Side-chain changes in an antibody Fv against a PPC domain-containing protein

The target was a PPC domain-containing protein from Lactobacillales, or possibly one domain of it: MFYEKVGNDYLLRVEKNEEVLNSIQRLCQKEHIFSATFQGIGACDDVIISTYIPEKNDFVNHEKTGMLEMVSLMGNVRLKDNQFDQHAHASFSFLEDGKVNVLAGHLAKARISYTAEIRLTPINEKVTLTFDEKTGIDVWNLKQHL

The starting binder was an antibody Fv: VH: QVQLQESGPGLVKPSETLSLTCTVSGFSVIGQELHWVRQAPGKGLEWLGVIENKGDTNYNTPFTSRLTISVDTSKNQFSLKLSSVTAADTAVYYCARAGLGDLDHWGQGTLVTVSS VL: EIVLTQSPDFQSVTPKEKVTITCRASQSVDSFLHWYQQKPDQSPKLLIKHANLLASGIPSRFSGSGSGTDFTLTINSLEAEDAATYYCQQDNFLPWTFGQGTKLEIK

Predicted complex (target, then binder):
């Protein structure tokens, strides 16, 4: 992976056969980034997306292989139990039977087939998580309430 | 057809270096995530380490000072060297390829015995 | 280091029965957990990847479920050829770790 700091941001170029979320983690470890937001685009050949199934109160994984356009990638880096954690959503388009189809959801993994281009913006403070009883998930631990 | 095959000496003396080669066919070692795993007789599986698609290595904590994983792209091979072996290093050694964190292809394994 | 604890260590089972094997992680591994079958004197074979995805060529009687810390491998109708040791493995954190194994025997 190549990267460069530009102003307060990092620009990343993820190379063929590299995994996107692992590449973000490696950058954050190298540059001592504890919290950030990121977004990008790219091309993938093997992706795993999770979708929430309300009836099961659980997630189900979906794998798609082949020629995929990563049309959108959005996510954030934070600390969970004092350790690196990230949460990303992505959308992918692909051709199947002459039609453009889309697969989208919580991104588990994506292997780059050509390149991905990502902008990562550090957050100057450590963002942590707190458990939200109402939703049953970990959320950003923020102090102010409107 | 994807295949991995381990080769090397089946007997190594204590304090010497265990050296194994994994020969790969059906794919190129270039750009692959390649692992070594071992299994002591009658025991479970133990992850040793990986060489990643850009040549970076990560080793399991007990082995960081003794283990070297390398790739030879001209021979389509990758290798393991484990220095200063003891009887505790007696095991079947497997090479394997990862997909996305899953070890989807394994070699047949080779027994290495550490004995005087 | 993430410890994976399988249960049971050993089970003697009758053909055609439903079998469940559990794997518990010492901390969350999200869905980054995989299951392997190892028959005597053979290398491990991937059965289930990413908690619930059936690996290529694996019979549909095998399935996986779970996320976070608690995972289950299910064999819906046990066949005689399913006698083996089963391992879970996580890839969420380095070093990668395996469970201690679950041995299934046919009774």
């Amino acid at each position: 992976m190549f990267y460069e700091k530009v102003g307060n941001d990092y620009l990343l170029r993820v190379e063929k056969n590299e995994e996107v979320l692992n590449s973000i983690q490696r950058l954050c470890q190298k540059e001592h980034i504890f919290s950030a937001t990121f977004q990008g685009i790219g091309a993938c050949d093997d992706v795993i997306i999770s979708t929430y199934i309300p009836e099961k109160n659980d997630f189900v994984n979906h794998e798609k292989t082949g020629m995929l356009e990563m049309v959108s990638l959005m996510g954030n880096v934070r600390l969970k139990d004092n350790q690196f954690d990230q949460h990303a959503h992505a959308s992918f388009s692909f051709l199947e039977d002459g039609k453009v189809n889309v697969l989208a959801g919580h991104l588990a993994k994506a292997r780059i087939s050509y390149t991905a281009e990502i902008r990562l913006t550090p957050i100057n403070e450590k963002v942590t998580l707190t458990f939200d009883e109402k939703t049953g998930i970990d959320v950003w631990n923020l102090k102010q309430h409107l | 057809q994807v295949q991995l095959q381990e080769s090397g000496p089946g007997l190594v003396k204590p304090s010497e270096t265990l050296s194994l080669t994994c020969t790969v066919s059906g794919f190129s070692v270039i750009g692959q995530e390649l692992h070594w795993v071992r299994q002591a007789p009658g025991k479970g599986l133990e992850w040793l380490g990986v060489i990643e698609n850009k040549g970076d290595t990560n080793y399991n904590t007990p082995f960081t000072s003794r283990l070297t994983i390398s790739v030879d792209t001209s021979k389509n091979q990758f290798s393991l060297k484990l220095s200063s072996v003891t009887a505790a290093d007696t095991a079947v050694y497997y090479c394997a390829r990862a997909g996305l964190g899953d070890l989807d292809h394994w070699g047949q394994g080779t027994l290495v015995t550490v004995s005087s | 280091e993430i410890v994976l604890t399988q249960s049971p260590d050993f089970q003697s089972v009758t053909p055609k029965e439903k079998v469940t094997i559990t794997c518990r992680a010492s901390q969350s591994v999200d869905s980054f957990l995989h299951w392997y079958q190892q028959k005597p004197d053979q290398s491990p074979k991937l059965l289930i990847k990413h908690a619930n995805l059936l690996a290529s060529g694996i019979p549909s009687r095998f399935s996986g479920s779970g996320s976070g810390t608690d995972f289950t491998l299910t064999i819906n109708s046990l066949e005689a050829e399913d006698a083996a040791t089963y391992y879970c493995q996580q890839d969420n954190f380095l070093p990668w770790t395996f469970g201690q194994g679950t041995k299934l025997e046919i009774k």

Binder residues carry the prefix H: for the heavy chain or L: for the light chain, and residues without a prefix belong to the target. Numbering runs sequentially along each chain rather than by an antibody scheme. All structures and outcomes were computed, and nothing was measured at the bench.

The site lay mostly on target strands, which carried Asp46, Ile48, the stretch from Asp58 to Glu63, Ala108 and Lys109. It also took in a loop around Glu18 and the helical residue Arg26. A script chose each change and applied it to the template, meaning the best design so far.

1. H:p.Leu100Lys, in CDR-H3, gave a far poorer predicted binder than the starting template. The leucine had rested against target Asp46, Ile48 and Lys109, with its backbone hydrogen-bonded to Lys109. The lysine design could not be placed reliably on the target. Although Asp46 offered an opposite charge, repulsion from Lys109 and a poorer match to nonpolar Ile48 may have mattered more.

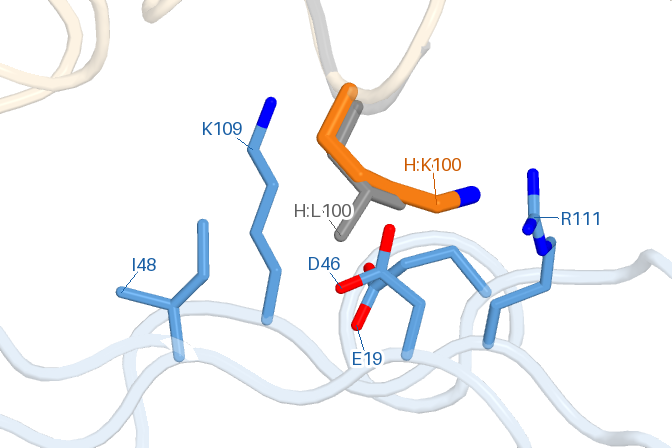
H:p.Leu100Lys is overlaid on the template's pose near target Asp46, Ile48 and Lys109, with the old side chain gray, the new one orange and target residues blue. These views use one predicted model apiece and draw its polar contacts as dashes; the text goes by what most predictions agree on, which may be fewer bonds.

2. With H:p.Gly101Pro, at the next CDR-H3 position, predicted affinity fell steeply. The glycine had only grazed target Lys109, so lost contact hardly explained why the modelled complex became uncertain. Proline restricts the backbone and lacks an amide hydrogen, and it may have distorted the loop that presented H:Leu100.

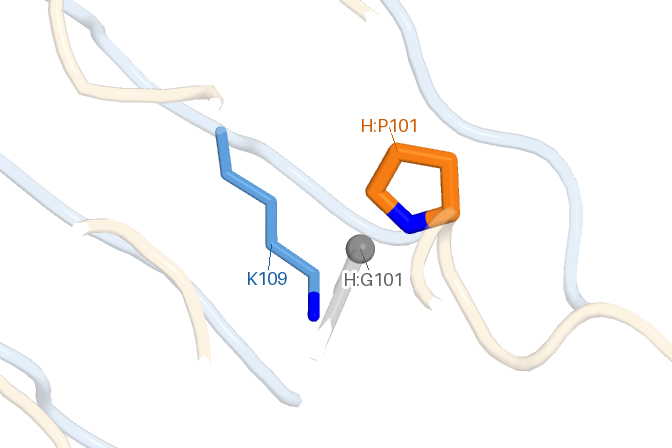
H:p.Gly101Pro is shown beside target Lys109.

3. H:p.Leu100Ala greatly reduced predicted binding. No dependable binding mode emerged, even though alanine added no charge. Its methyl group was probably too short to cover target Asp46, Ile48 and Lys109 as leucine had, which suggested that the nonpolar bulk itself was useful.

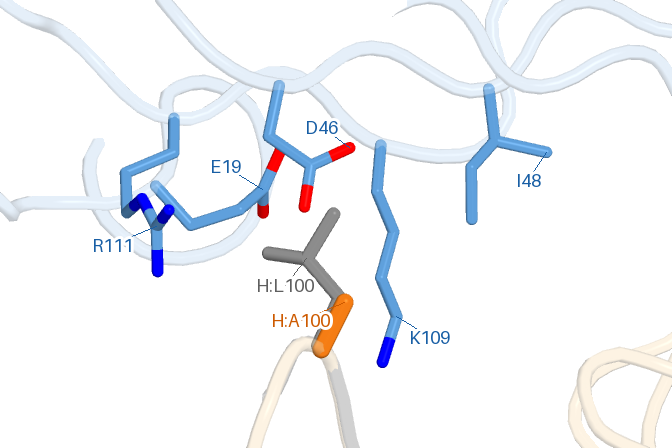
H:p.Leu100Ala is laid onto the template's pose among target Asp46, Ile48 and Lys109.

4. Predicted affinity fell sharply with L:p.Asp91Arg, in CDR-L3. The aspartate had formed a salt bridge with target Lys109, whereas the arginine design had no trustworthy placement. The likely cause was the exchange of an attracting charge for a larger, repelling one beside that lysine.

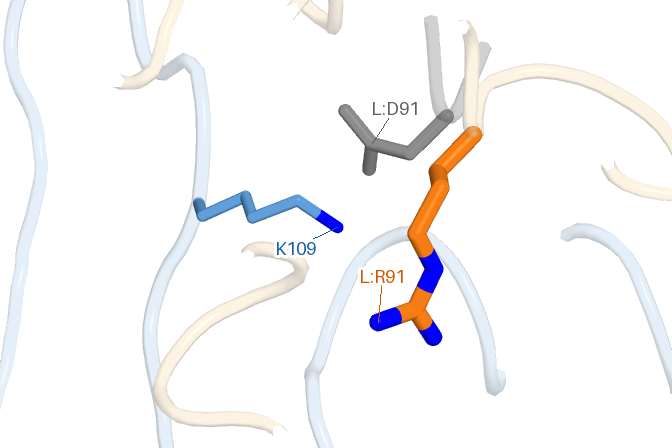
L:p.Asp91Arg appears with target Lys109.

5. H:p.Asn58Tyr, in CDR-H2, produced a better predicted binder. The asparagine had made no lasting contact, but the tyrosine lay against target Arg26 and hydrogen-bonded to it. Elsewhere, H:Lys54 gained packing against Glu15. Tyrosine plausibly suited the arginine because it offered longer reach, a flat ring and a polar tip. This design became the template.

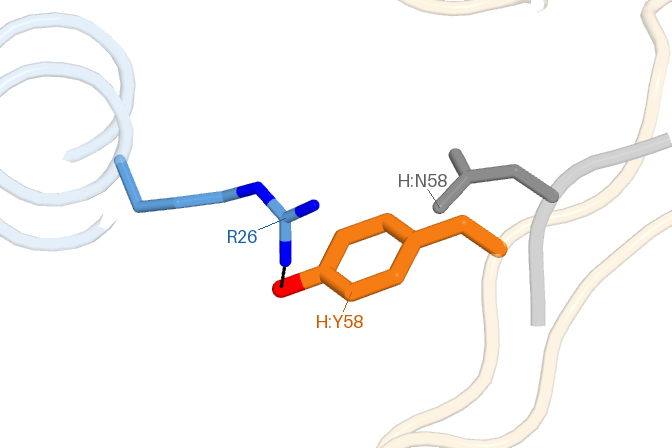
H:p.Asn58Tyr is shown with target Arg26.

6. Predicted binding was much reduced by L:p.Asn52Leu, in CDR-L2. The asparagine had touched target Val60 and formed a hydrogen bond to the backbone of Asn61. With leucine, the binder's position was uncertain. Leucine is similar in size but its side chain cannot hydrogen-bond, so that polar link was probably worth more than extra hydrophobic surface beside the valine.

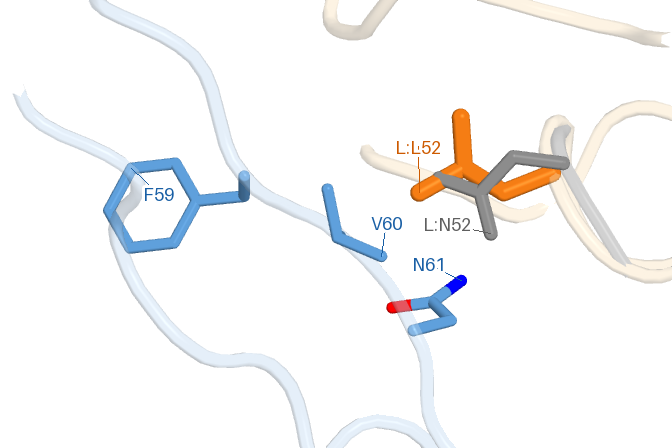
L:p.Asn52Leu is superimposed on the template's pose by target Phe59, Val60 and Asn61.

7. L:p.Leu94Trp, in CDR-L3, left predicted binding essentially unchanged. The leucine had merely brushed target Arg26, and the tryptophan found no consistent partner. H:Lys54 also lost its packing against Glu15, at no evident cost. The position seemed peripheral, and the template kept its leucine.

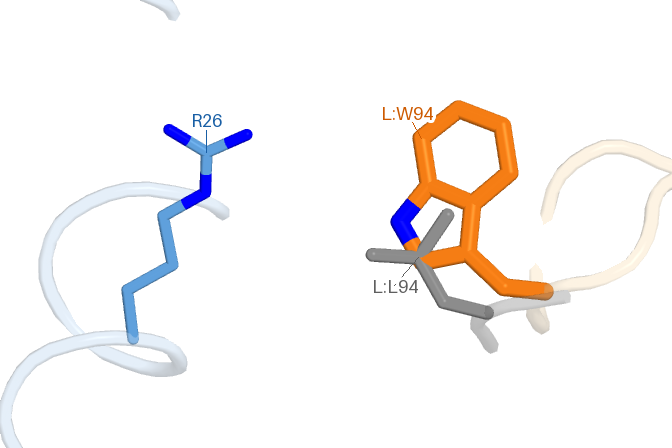
L:p.Leu94Trp is drawn with target Arg26.

8. The design carrying L:p.Phe32Tyr, in CDR-L1, was a much poorer predicted binder. The phenylalanine ring had sat against target Ala108 and Lys109, and the tyrosine version yielded no reliable complex. The only addition was a hydroxyl, which may have lacked either room or a hydrogen-bonding partner.

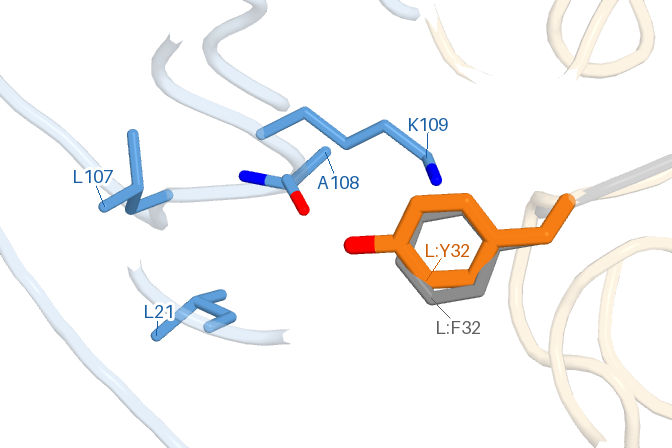
L:p.Phe32Tyr is overlaid on the template's pose near target Leu21, Leu107, Ala108 and Lys109.

9. With L:p.Ser31Thr, also in CDR-L1, predicted affinity rose substantially. Threonine kept the serine's hydrogen bond to target Asn61 and added packing against the same residue. L:Asn52 now leaned on Asn61 too, and the backbone of framework residue L:Ser67 gained a hydrogen bond to Asp58. The extra methyl group probably filled a small gap and helped seat the light chain. The change joined H:Tyr58 in the template.

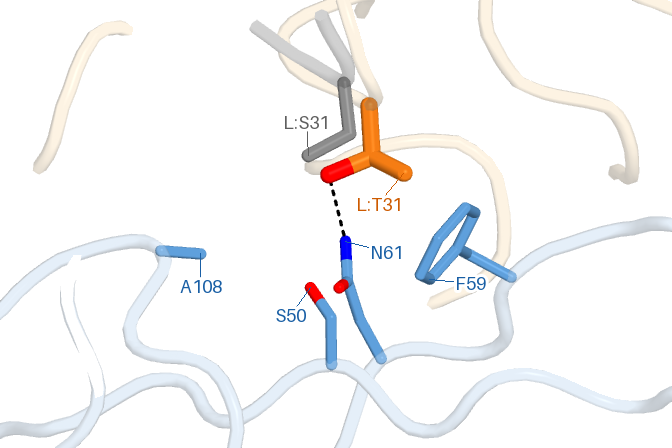
L:p.Ser31Thr is shown among target Ser50, Phe59, Asn61 and Ala108.

10. H:p.Glu52Arg, in CDR-H2, reduced predicted binding by a wide margin. The glutamate had formed a salt bridge with target Arg26, while the new arginine held no stable contact. The binder shifted, losing both the salt bridge from H:Lys54 to Glu15 and the packing of H:Tyr58 against Arg26. Repulsion between the arginines could explain why the disruption spread to neighbouring residues.

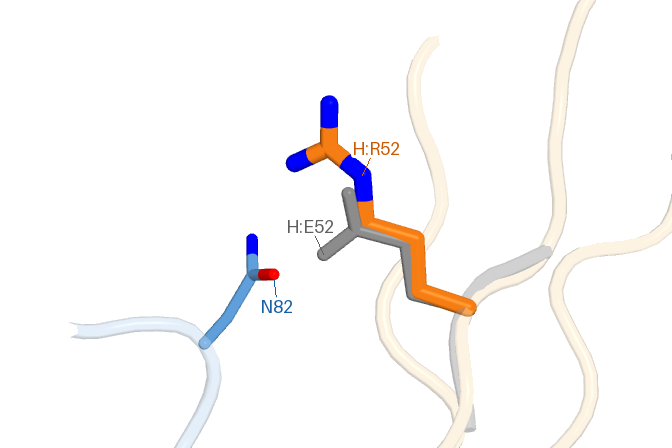
H:p.Glu52Arg is shown with target Asn82, the earlier binder being laid onto the new pose.

11. L:p.Ser28Asp, in CDR-L1, made a far poorer predicted binder. The serine had made only glancing contact with target Lys80. An aspartate might have been expected to pair with that lysine, yet the design could not be positioned with any certainty. The contacts did not explain this result.

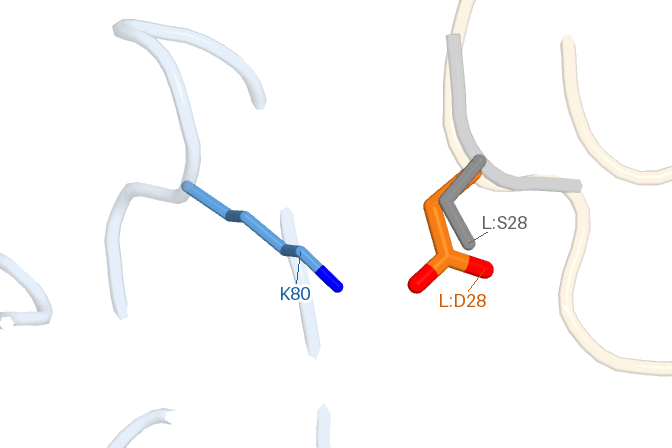
L:p.Ser28Asp is placed on the template's pose beside target Lys80.

12. After L:p.Leu53His, in CDR-L2, predicted affinity fell heavily. The leucine had nestled against target Ile48 and Asn61, and histidine left the arrangement of the complex in doubt. A flat, polar ring was presumably a poor substitute for a branched hydrocarbon against the isoleucine.

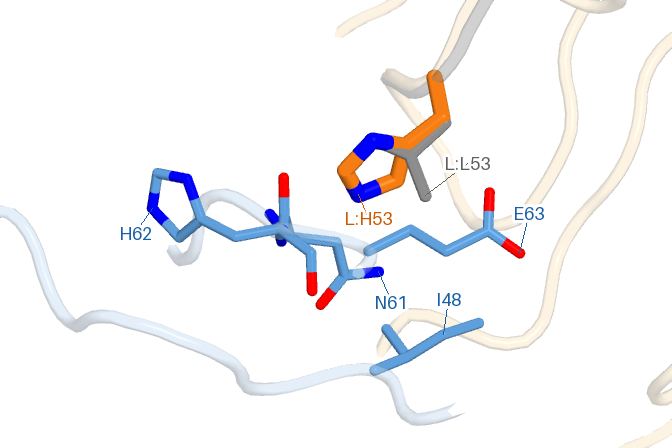
L:p.Leu53His is superimposed on the template's pose near target Ile48, Asn61, His62 and Glu63.

13. Predicted binding was strongly reduced by H:p.Leu100Phe, in CDR-H3. Phenylalanine retained the leucine's contacts with target Asp46, Ile48 and Lys109, reached Arg111, and made a backbone hydrogen bond to Lys109 that this template lacked. Elsewhere, however, L:Gln27 lost a hydrogen bond to Gln83. The larger ring may have altered how the Fv sat, though the local contacts did not account for so large a drop.

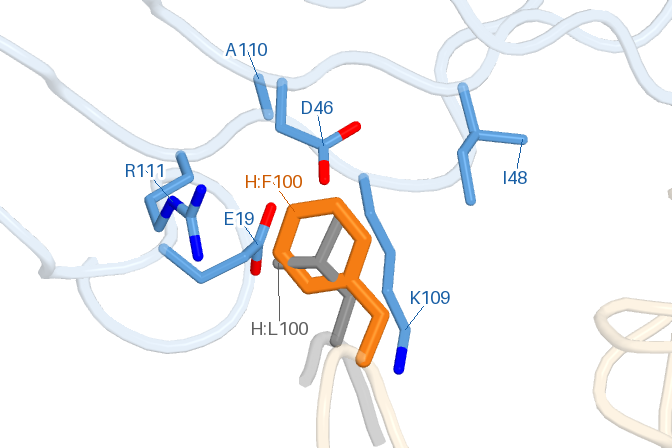
H:p.Leu100Phe is shown among target Asp46, Ile48, Lys109 and Arg111.

14. L:p.Asp30Lys, in CDR-L1, improved predicted binding. The aspartate had been close to target Asp85, another negative charge. Lysine instead formed a salt bridge with Asp85 and a hydrogen bond to the backbone of Gln86. The gain most likely came from turning a repulsion into an attraction, and the change was carried into the template.

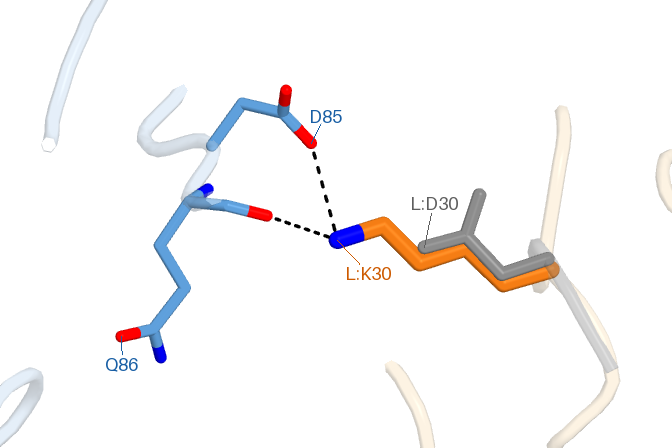
L:p.Asp30Lys appears with target Asp85 and Gln86.

15. H:p.Leu100Phe, applied to the updated template, gave a poorer predicted binder. Here the leucine already touched target Asp46, Ile48, Lys109 and Arg111, and phenylalanine extended that patch to Glu19 and Ala110. The penalty was smaller than before, but the contacts again offered no clear cause. Leucine may simply have fitted the shape of this surface better, and it was retained.

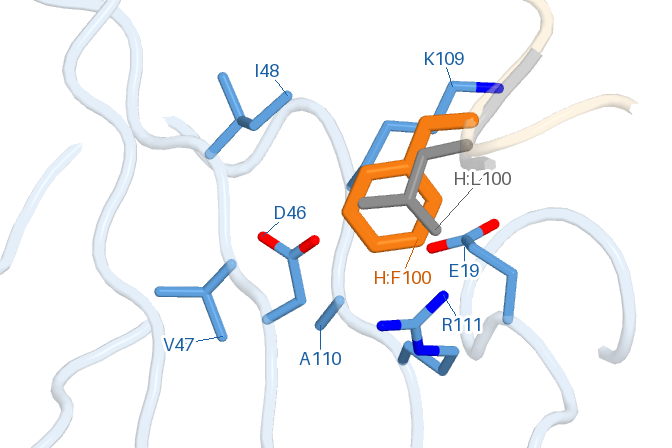
H:p.Leu100Phe is drawn with target Glu19, Asp46, Ile48, Lys109, Ala110 and Arg111.

The best design overall was design 14, which combined H:p.Asn58Tyr + L:p.Ser31Thr + L:p.Asp30Lys. It was a far better predicted binder than the start, and its interface was modelled with confidence.

Its sequence was: VH: QVQLQESGPGLVKPSETLSLTCTVSGFSVIGQELHWVRQAPGKGLEWLGVIENKGDTYYNTPFTSRLTISVDTSKNQFSLKLSSVTAADTAVYYCARAGLGDLDHWGQGTLVTVSS VL: EIVLTQSPDFQSVTPKEKVTITCRASQSVKTFLHWYQQKPDQSPKLLIKHANLLASGIPSRFSGSGSGTDFTLTINSLEAEDAATYYCQQDNFLPWTFGQGTKLEIK

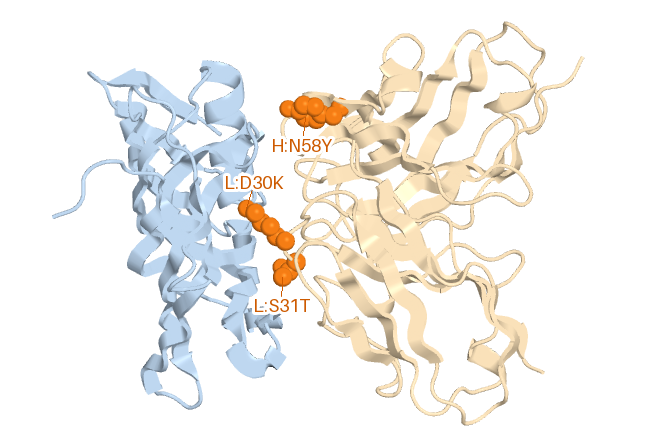
The whole final complex is shown with the target pale blue, the binder pale orange and the side chains that differ from the start as orange spheres.

Around target Ile48, Ala108 and Lys109, the predictions favored closely fitting nonpolar side chains: H:Leu100, L:Leu53 and L:Phe32, with glycine kept at H:101. They also favored complementary charges, with L:Asp91 facing Lys109, H:Glu52 facing Arg26 and L:Lys30 facing Asp85. Side chains that could both pack and hydrogen-bond were preferred at Asn61, served by L:Thr31 and L:Asn52, and at Arg26, served by H:Tyr58.

The predictions argued against like charges at those salt bridges, polar groups at the nonpolar positions, leucine at L:52, proline at H:101 and, for unclear reasons, aspartate at L:28. Added bulk alone brought no predicted benefit. Tryptophan at L:94 was about neutral, and at H:100 leucine was favored over both the smaller alanine and the larger phenylalanine, even though the ring touched more of the target.